Q: The target is the baseplate hub subunit from Bragavirus.

Target sequence: MFEITCNDLIYKARYFTLDEYEATLLKITDNNIKEAITTLLIDCVDSYDTNLPKHYAECIFLKLWAHSLGGVTKDLNGVFVNFNYIESPAEKGFIYKIENLSLKMRYPKLFEDSDKLEMVINCIDSVILENETEIKIQDLSSEDIEALYSLLTKDSIIALRDELLRPKPYIAFPLDGEIHKIEGFKNLLEVIDE

Starting minibinder: SARLRRDLKATIDMYAKLQVIGVIVTAFKESFEAEAAVTGSGDRRDELELNIFILRVFLGGNVQILAMFAARRDELRERIANS

Predicted starting complex, target first:
Amino acid sequence: MFEITCNDLIYKARYFTLDEYEATLLKITDNNIKEAITTLLIDCVDSYDTNLPKHYAECIFLKLWAHSLGGVTKDLNGVFVNFNYIESPAEKGFIYKIENLSLKMRYPKLFEDSDKLEMVINCIDSVILENETEIKIQDLSSEDIEALYSLLTKDSIIALRDELLRPKPYIAFPLDGEIHKIEGFKNLLEVIDE
Amino acid sequence: SARLRRDLKATIDMYAKLQVIGVIVTAFKESFEAEAAVTGSGDRRDELELNIFILRVFLGGNVQILAMFAARRDELRERIANS
Repeated sequence: MFEITCNDLIYKARYFTLDEYEATLLKITDNNIKEAITTLLIDCVDSYDTNLPKHYAECIFLKLWAHSLGGVTKDLNGVFVNFNYIESPAEKGFIYKIENLSLKMRYPKLFEDSDKLEMVINCIDSVILENETEIKIQDLSSEDIEALYSLLTKDSIIALRDELLRPKPYIAFPLDGEIHKIEGFKNLLEVIDE
Repeated sequence: SARLRRDLKATIDMYAKLQVIGVIVTAFKESFEAEAAVTGSGDRRDELELNIFILRVFLGGNVQILAMFAARRDELRERIANS
């Protein structure tokens, strides 16, 4: 048993077993990577919340991987880096203004970014009107939803997509008197696994 | 002893299982690479590249685990020979 922290969240976790590792590999070969990674997190991280933003989930998975197989510390150019200190941006959402209203956005969940346009639409939590009335997206009629989507320009969709994808796990460490940073799920996993 | 021989059999069986899984996973990774080579940029291409990346990372782990089981196998064989 070990502890995984991500911002204000604290989880008890265990190493994944060889059987879990094998099952994960087989699910990935069946083009089922979402199920494979999600199942591994649910099974190994006590009370894991599947509704966390992608960048939280990535941070948690990186620590699970480091403890289970990759190693918790590495020597990077003469500096021991401790992967328990991988951090995630704390933001869980943001406000985006269009014309006379604002969108209350949440960041995507893990694997919700597979279709970038669908991700933008699914990450709209609510609409905030000029009078500051907040209306949840599920409370809008089909007609209101179509009107809302007609306000989204190509430039707005691109800006929303880029901001939705911006938060990433990272680790910072001192090297040669400067702060160096490794950012992003793939970059971090490669360093843990080298 | 009977315990040592049971442990050796389990270790050999697990090693063989991991070898087969490694071959199967490598074949699927190569299939994804072949599909990616003919898939234009977009969401499917991004998905394939993520799958390929994750499989590469897990295959690296499989090599490490195989080495651990090979060492355990050799240790158990030595213990049995010396008993």

A: Every structure and binding outcome here is predicted, not measured.

Q: Binder Phe53 rests against target Lys186, Leu189 and Glu190, and binder Ile65 against target Leu18, Tyr21 and Leu69. Is the F53Y, I65Y variant predicted to strengthen or weaken binding?

A: Predicted to weaken it, so the starting design remains the parent sequence. No reliable pose emerges. Added hydroxyls or bulk may suit these largely nonpolar patches poorly, but neither substitution can be blamed alone.

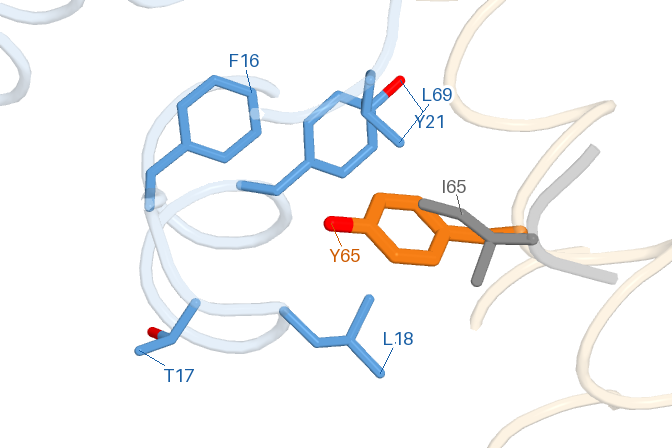
I65Y near target Leu18, Tyr21 and Leu69, with the old side chain gray, the new one orange and target residues blue. Only one of the repeated predictions is pictured each time, with dashes for its possible hydrogen bonds; the text counts only contacts that most of the models share.

Q: Binder Phe28, on the first helix, lies against target Thr29. Would you tag F28Y as better, worse or a tie?

A: A predicted tie, and the parent sequence stays. Tyrosine meets the same threonine, and binder Phe58 gains contact with target Leu40. The hydroxyl seems to add little.

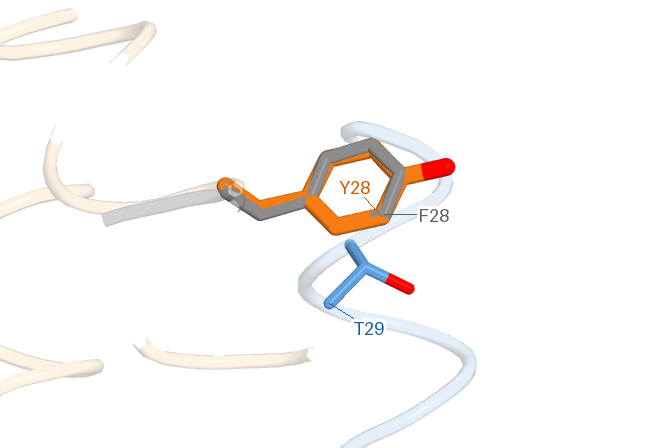
F28Y beside target Thr29.

Q: Binder Asp43, on the second helix, touches target loop residues Ser114 and the like-charged Asp115, and hydrogen-bonds to the backbone of target Lys116. Does D43H leave binding better or worse?

A: Worse, by prediction. The binder cannot be placed with confidence. Perhaps the histidine ring cannot reproduce aspartate's backbone hydrogen bond.

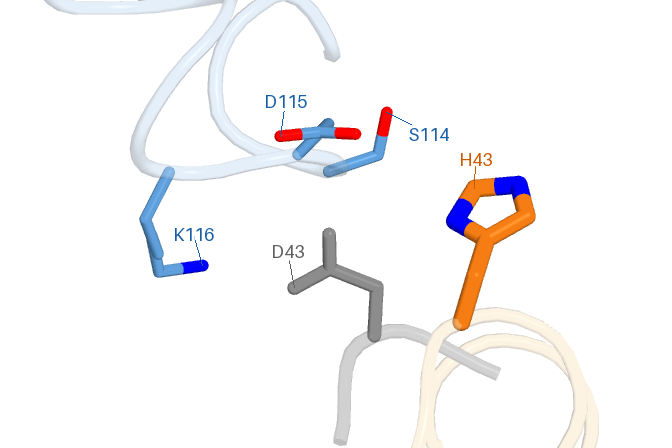
D43H with target Ser114, Asp115 and Lys116.

Q: Binder Leu50, on the second helix, contacts target Ile33. Should I expect L50Y to boost binding?

A: No, expect about the same, so it is not kept. Tyrosine reaches target Phe111 and Phe185 instead, while binder Ile54 picks up target Ile37. This looks like an even trade of hydrophobic contacts.

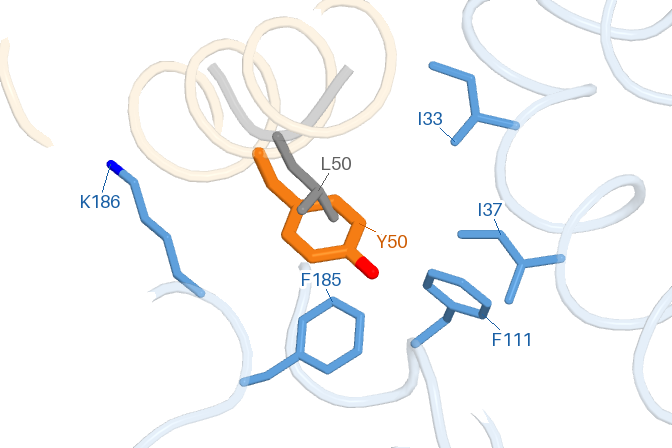
L50Y among target Ile33, Ile37, Phe111 and Phe185.

Q: Binder Phe58, also on the second helix, nestles among target Tyr21, Thr24, Leu25, Ile28 and Trp65, and its backbone hydrogen-bonds to that tyrosine. What happens to affinity with F58I?

A: Predicted affinity falls, and no dependable complex is found. A shorter, branched side chain probably cannot fill the pocket as the ring does.

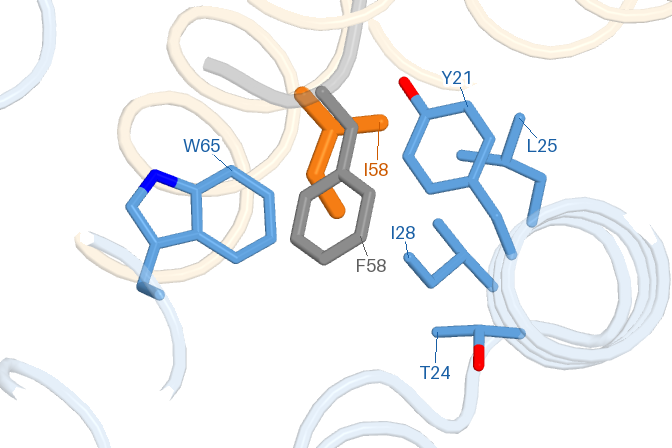
F58I among target Tyr21, Thr24, Leu25, Ile28 and Trp65.

Q: Binder Arg44 grazes target loop residue Asn31, to which binder Asn51 makes a hydrogen bond. What would you expect R44L with N51L to do to binding?

A: Probably weaken it. The modelled placement is uncertain. Leucine's side chain cannot make that hydrogen bond, which may matter, though the two substitutions' effects cannot be separated.

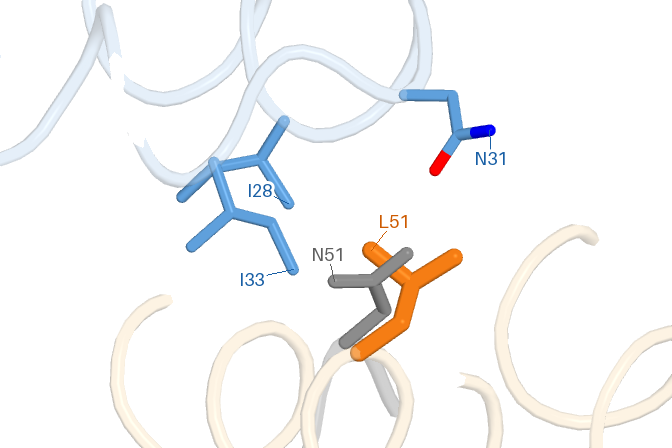
N51L near target Ile28, Asn31 and Ile33.

Q: Back to binder Phe58, in the pocket lined by target Tyr21 and Trp65. Is F58M predicted to strengthen or weaken binding?

A: Predicted to weaken it greatly, leaving no trustworthy pose. Methionine and isoleucine are both hydrophobic, so the pocket seems to need more than that, probably the breadth and rigidity of an aromatic ring.

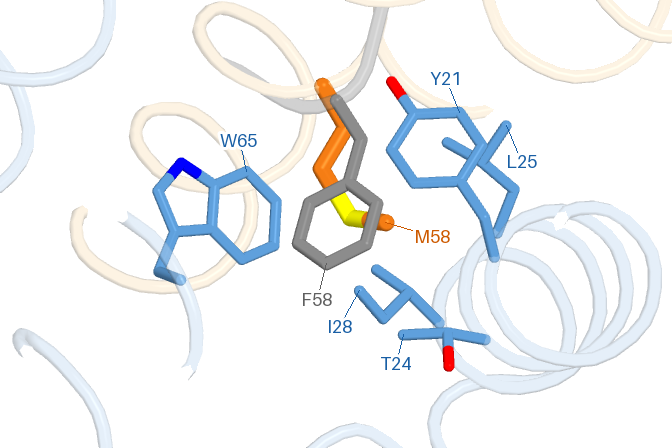
F58M with target Tyr21, Thr24, Leu25, Ile28 and Trp65.

Q: Binder Ile54 sits against target Ile33 and Phe185, while binder Gln64 just brushes target Leu69. Is I54T with Q64Y better, worse or a tie?

A: Worse in the prediction, with contacts too uncertain to read. Threonine may be too small and polar for its nonpolar neighbours, but the tyrosine could also contribute.

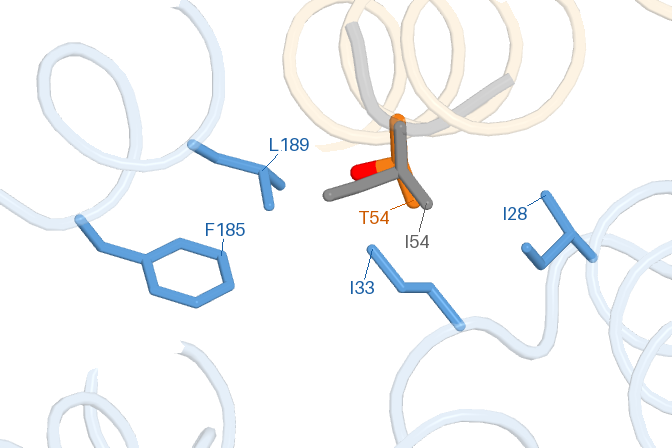
I54T near target Ile28, Ile33, Phe185 and Leu189.

Q: Does I54D alone, replacing that same isoleucine beside target Ile33 and Phe185, bind better or worse than the parent sequence?

A: Far worse, as computed, with no convincing bound arrangement. Burying a charge among hydrophobic side chains is probably costly. Both variants at this position fit a preference for a nonpolar residue.

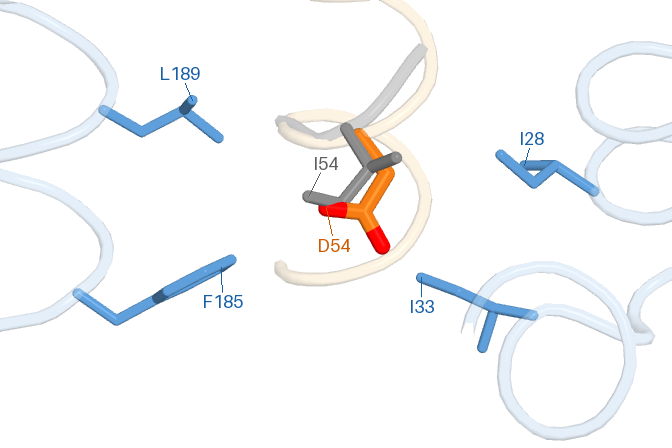
I54D, laid onto the parent's pose, with target Ile28, Ile33, Phe185 and Leu189.

Q: D43E keeps the charge of binder Asp43, which bonds to the backbone of target Lys116, but lengthens the side chain. Should I expect a boost?

A: No, expect a decline. The pose is unresolved, but charge alone appears insufficient, and the extra methylene may carry the carboxylate past its partner.

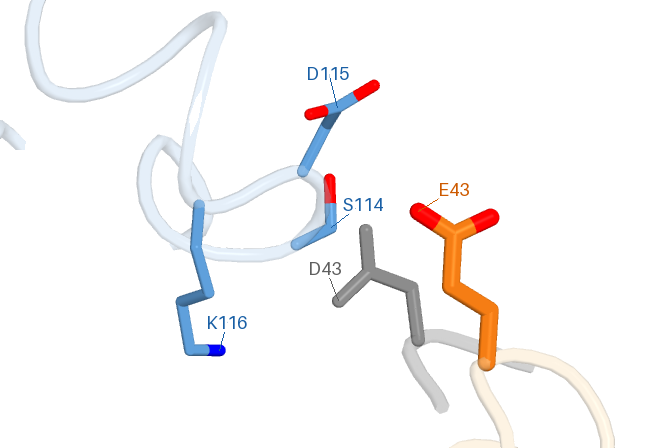
D43E beside target Ser114, Asp115 and Lys116.

Q: What happens to affinity when D43S shortens that side chain next to target Ser114 and Asp115?

A: Predicted affinity falls, again without a settled pose. Serine removes the like-charge pairing but may be too short to hold the backbone hydrogen bond.

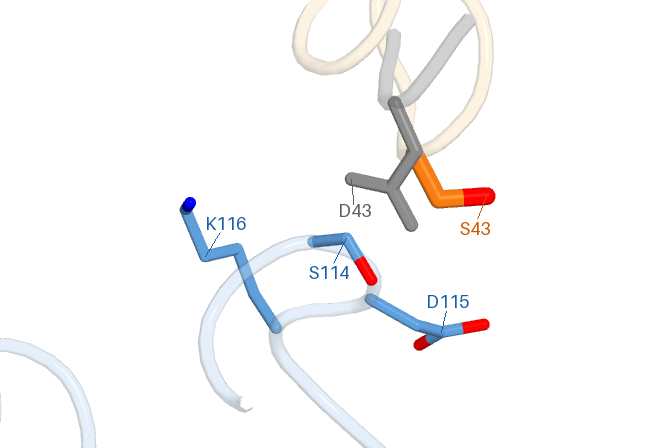
D43S beside target Ser114, Asp115 and Lys116.

Q: Binder Asp43 and Asn51 hydrogen-bond to the target's Lys116 backbone and Asn31, respectively. What would D43N with N51D do to binding, if anything?

A: Probably nothing, by prediction, so the parent sequence is still the starting design. Binder Asn43 touches and hydrogen-bonds to target Asp115, and binder Asp51 contacts target Ile33. Binder Ile54 and Phe58 gain target Ile37 and Leu40, respectively, while binder Asp46 loses its salt bridge to target Lys116.

Gains and losses may cancel. Asparagine's close match to aspartate in shape could explain why it is tolerated where histidine, glutamate and serine are not, though N51D might be compensating.

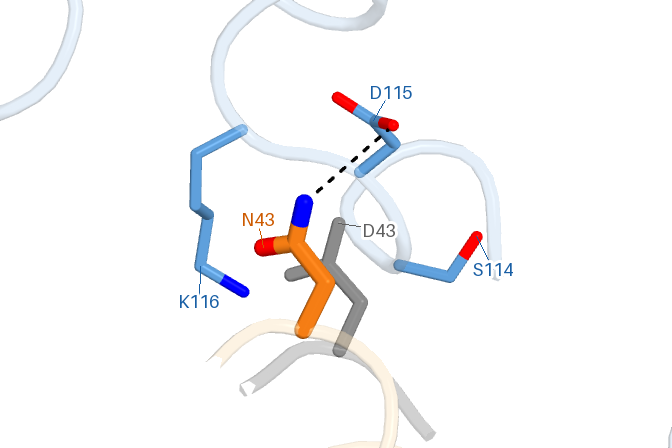
D43N with target Ser114, Asp115 and Lys116.

Q: On the first helix, binder Lys17 forms a salt bridge with target Glu22, and binder Ile24 has no consistent target contact. Is K17R with I24Q predicted to strengthen or weaken binding?

A: Predicted to strengthen it greatly, and this variant becomes the parent sequence. Arginine keeps the salt bridge, and glutamine skims target Leu26 and Thr29. Binder Phe28 gains target Ile28 and Asn31, and binder Phe32 reaches target Ile33. Binder Leu18 loses target Leu18, and binder Ile54 loses target Phe185.

The first helix may be settling differently against the target, but neither substitution can take the credit alone.

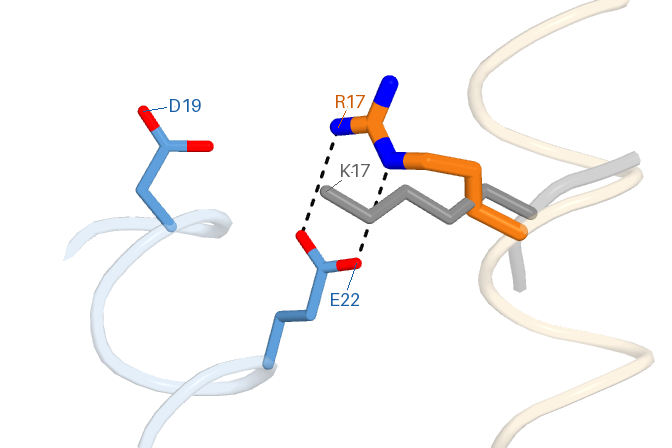
K17R near target Asp19 and Glu22.

Q: In this parent sequence, binder Ile21 lies against Glu22, Leu25 and Leu26 on a target helix. Is I21L better, worse or a tie?

A: Better, as predicted, and it is carried forward. Leucine touches the same residues, while binder Val25 loses target Thr29. The contacts do not explain the gain, though leucine generally favors a helix more than isoleucine does.

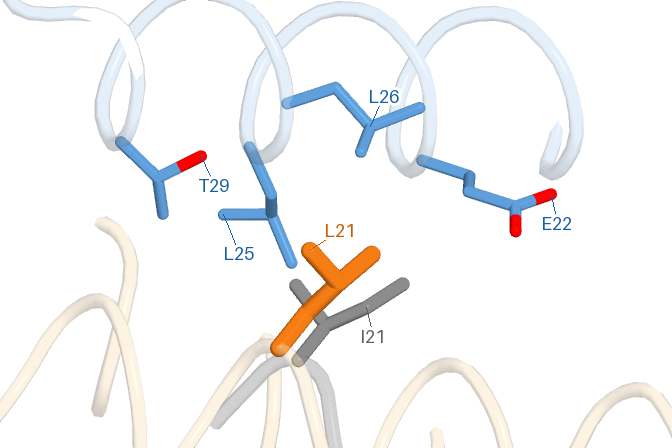
I21L with target Glu22, Leu25, Leu26 and Thr29.

Q: Binder Phe28 now meets target Ile28 and Asn31. Does F28L leave binding better or worse than the parent sequence?

A: Better in the prediction, so it is kept. Leucine retains only target Ile28. Binder Gln24 settles against target Thr29, and binder Val25 loses target Leu25. A smaller side chain may let the helices fit together more comfortably.

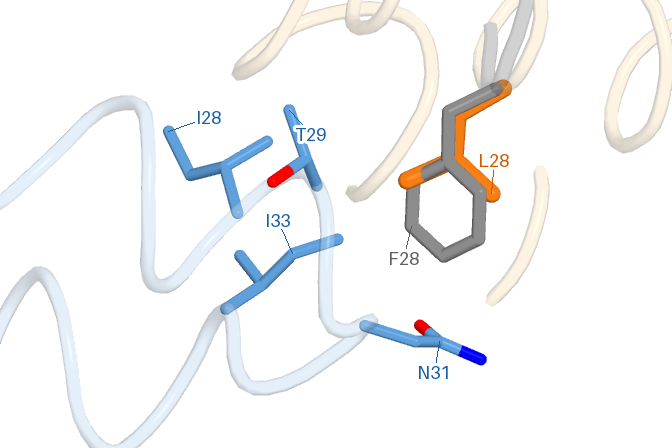
F28L among target Ile28, Thr29, Asn31 and Ile33.

Q: Binder Phe69, on the second helix, leans on target Leu18. Should I expect F69L to boost binding?

A: Yes, a boost is predicted, and this becomes the parent sequence. The new leucine only grazes target Leu18, while binder Asn62 gains packing against target Tyr21. Removing bulk may help the neighbouring stretch of helix seat itself.

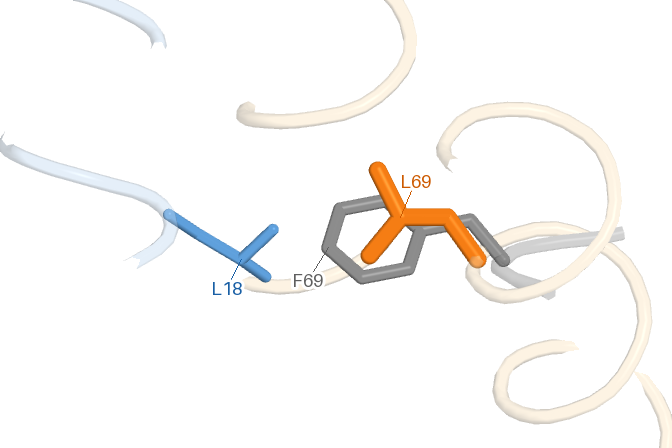
F69L beside target Leu18.

Q: Which variant ranks best overall?

A: The one carrying K17R, I21L, I24Q, F28L and F69L. It is predicted to bind far better than the starting design, with a confidently modelled interface.

Its sequence: SARLRRDLKATIDMYARLQVLGVQVTALKESFEAEAAVTGSGDRRDELELNIFILRVFLGGNVQILAMLAARRDELRERIANS

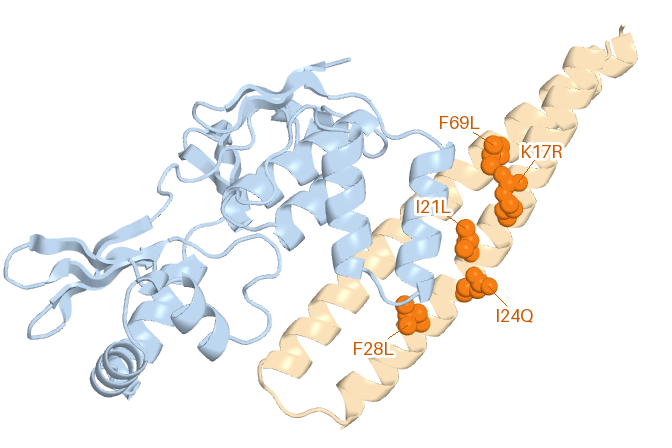
The whole final complex, with the target pale blue, the binder pale orange and side chains that differ from the start as orange spheres.

Q: What does this target want from a binder?

A: The predictions favor a hydrophobic core on the binder's second helix: aromatic Phe58 in the pocket around target Tyr21 and Trp65, and nonpolar Ile54 against target Ile33. Binder Phe53, Leu55, Val57 and Ile65 extend that surface. At the edge, they favor an aspartate-sized polar side chain at binder position 43. Binder Asp46, Glu47 and Arg56 form modelled salt bridges with target Lys116, Lys34 and Glu190, respectively, though no variant substitutes them.

On the first helix, they favor binder Arg17, facing target Glu22, together with binder Gln24, plus leucines at binder positions 21 and 28. Leucine also outranks phenylalanine at binder position 69, so rings do not help everywhere.

They argue against replacing the binder's ring at 58 with isoleucine or methionine, putting a negative charge at 54, or using histidine, glutamate or serine at 43. F53Y with I65Y, R44L with N51L, and I54T with Q64Y are disfavored as pairs.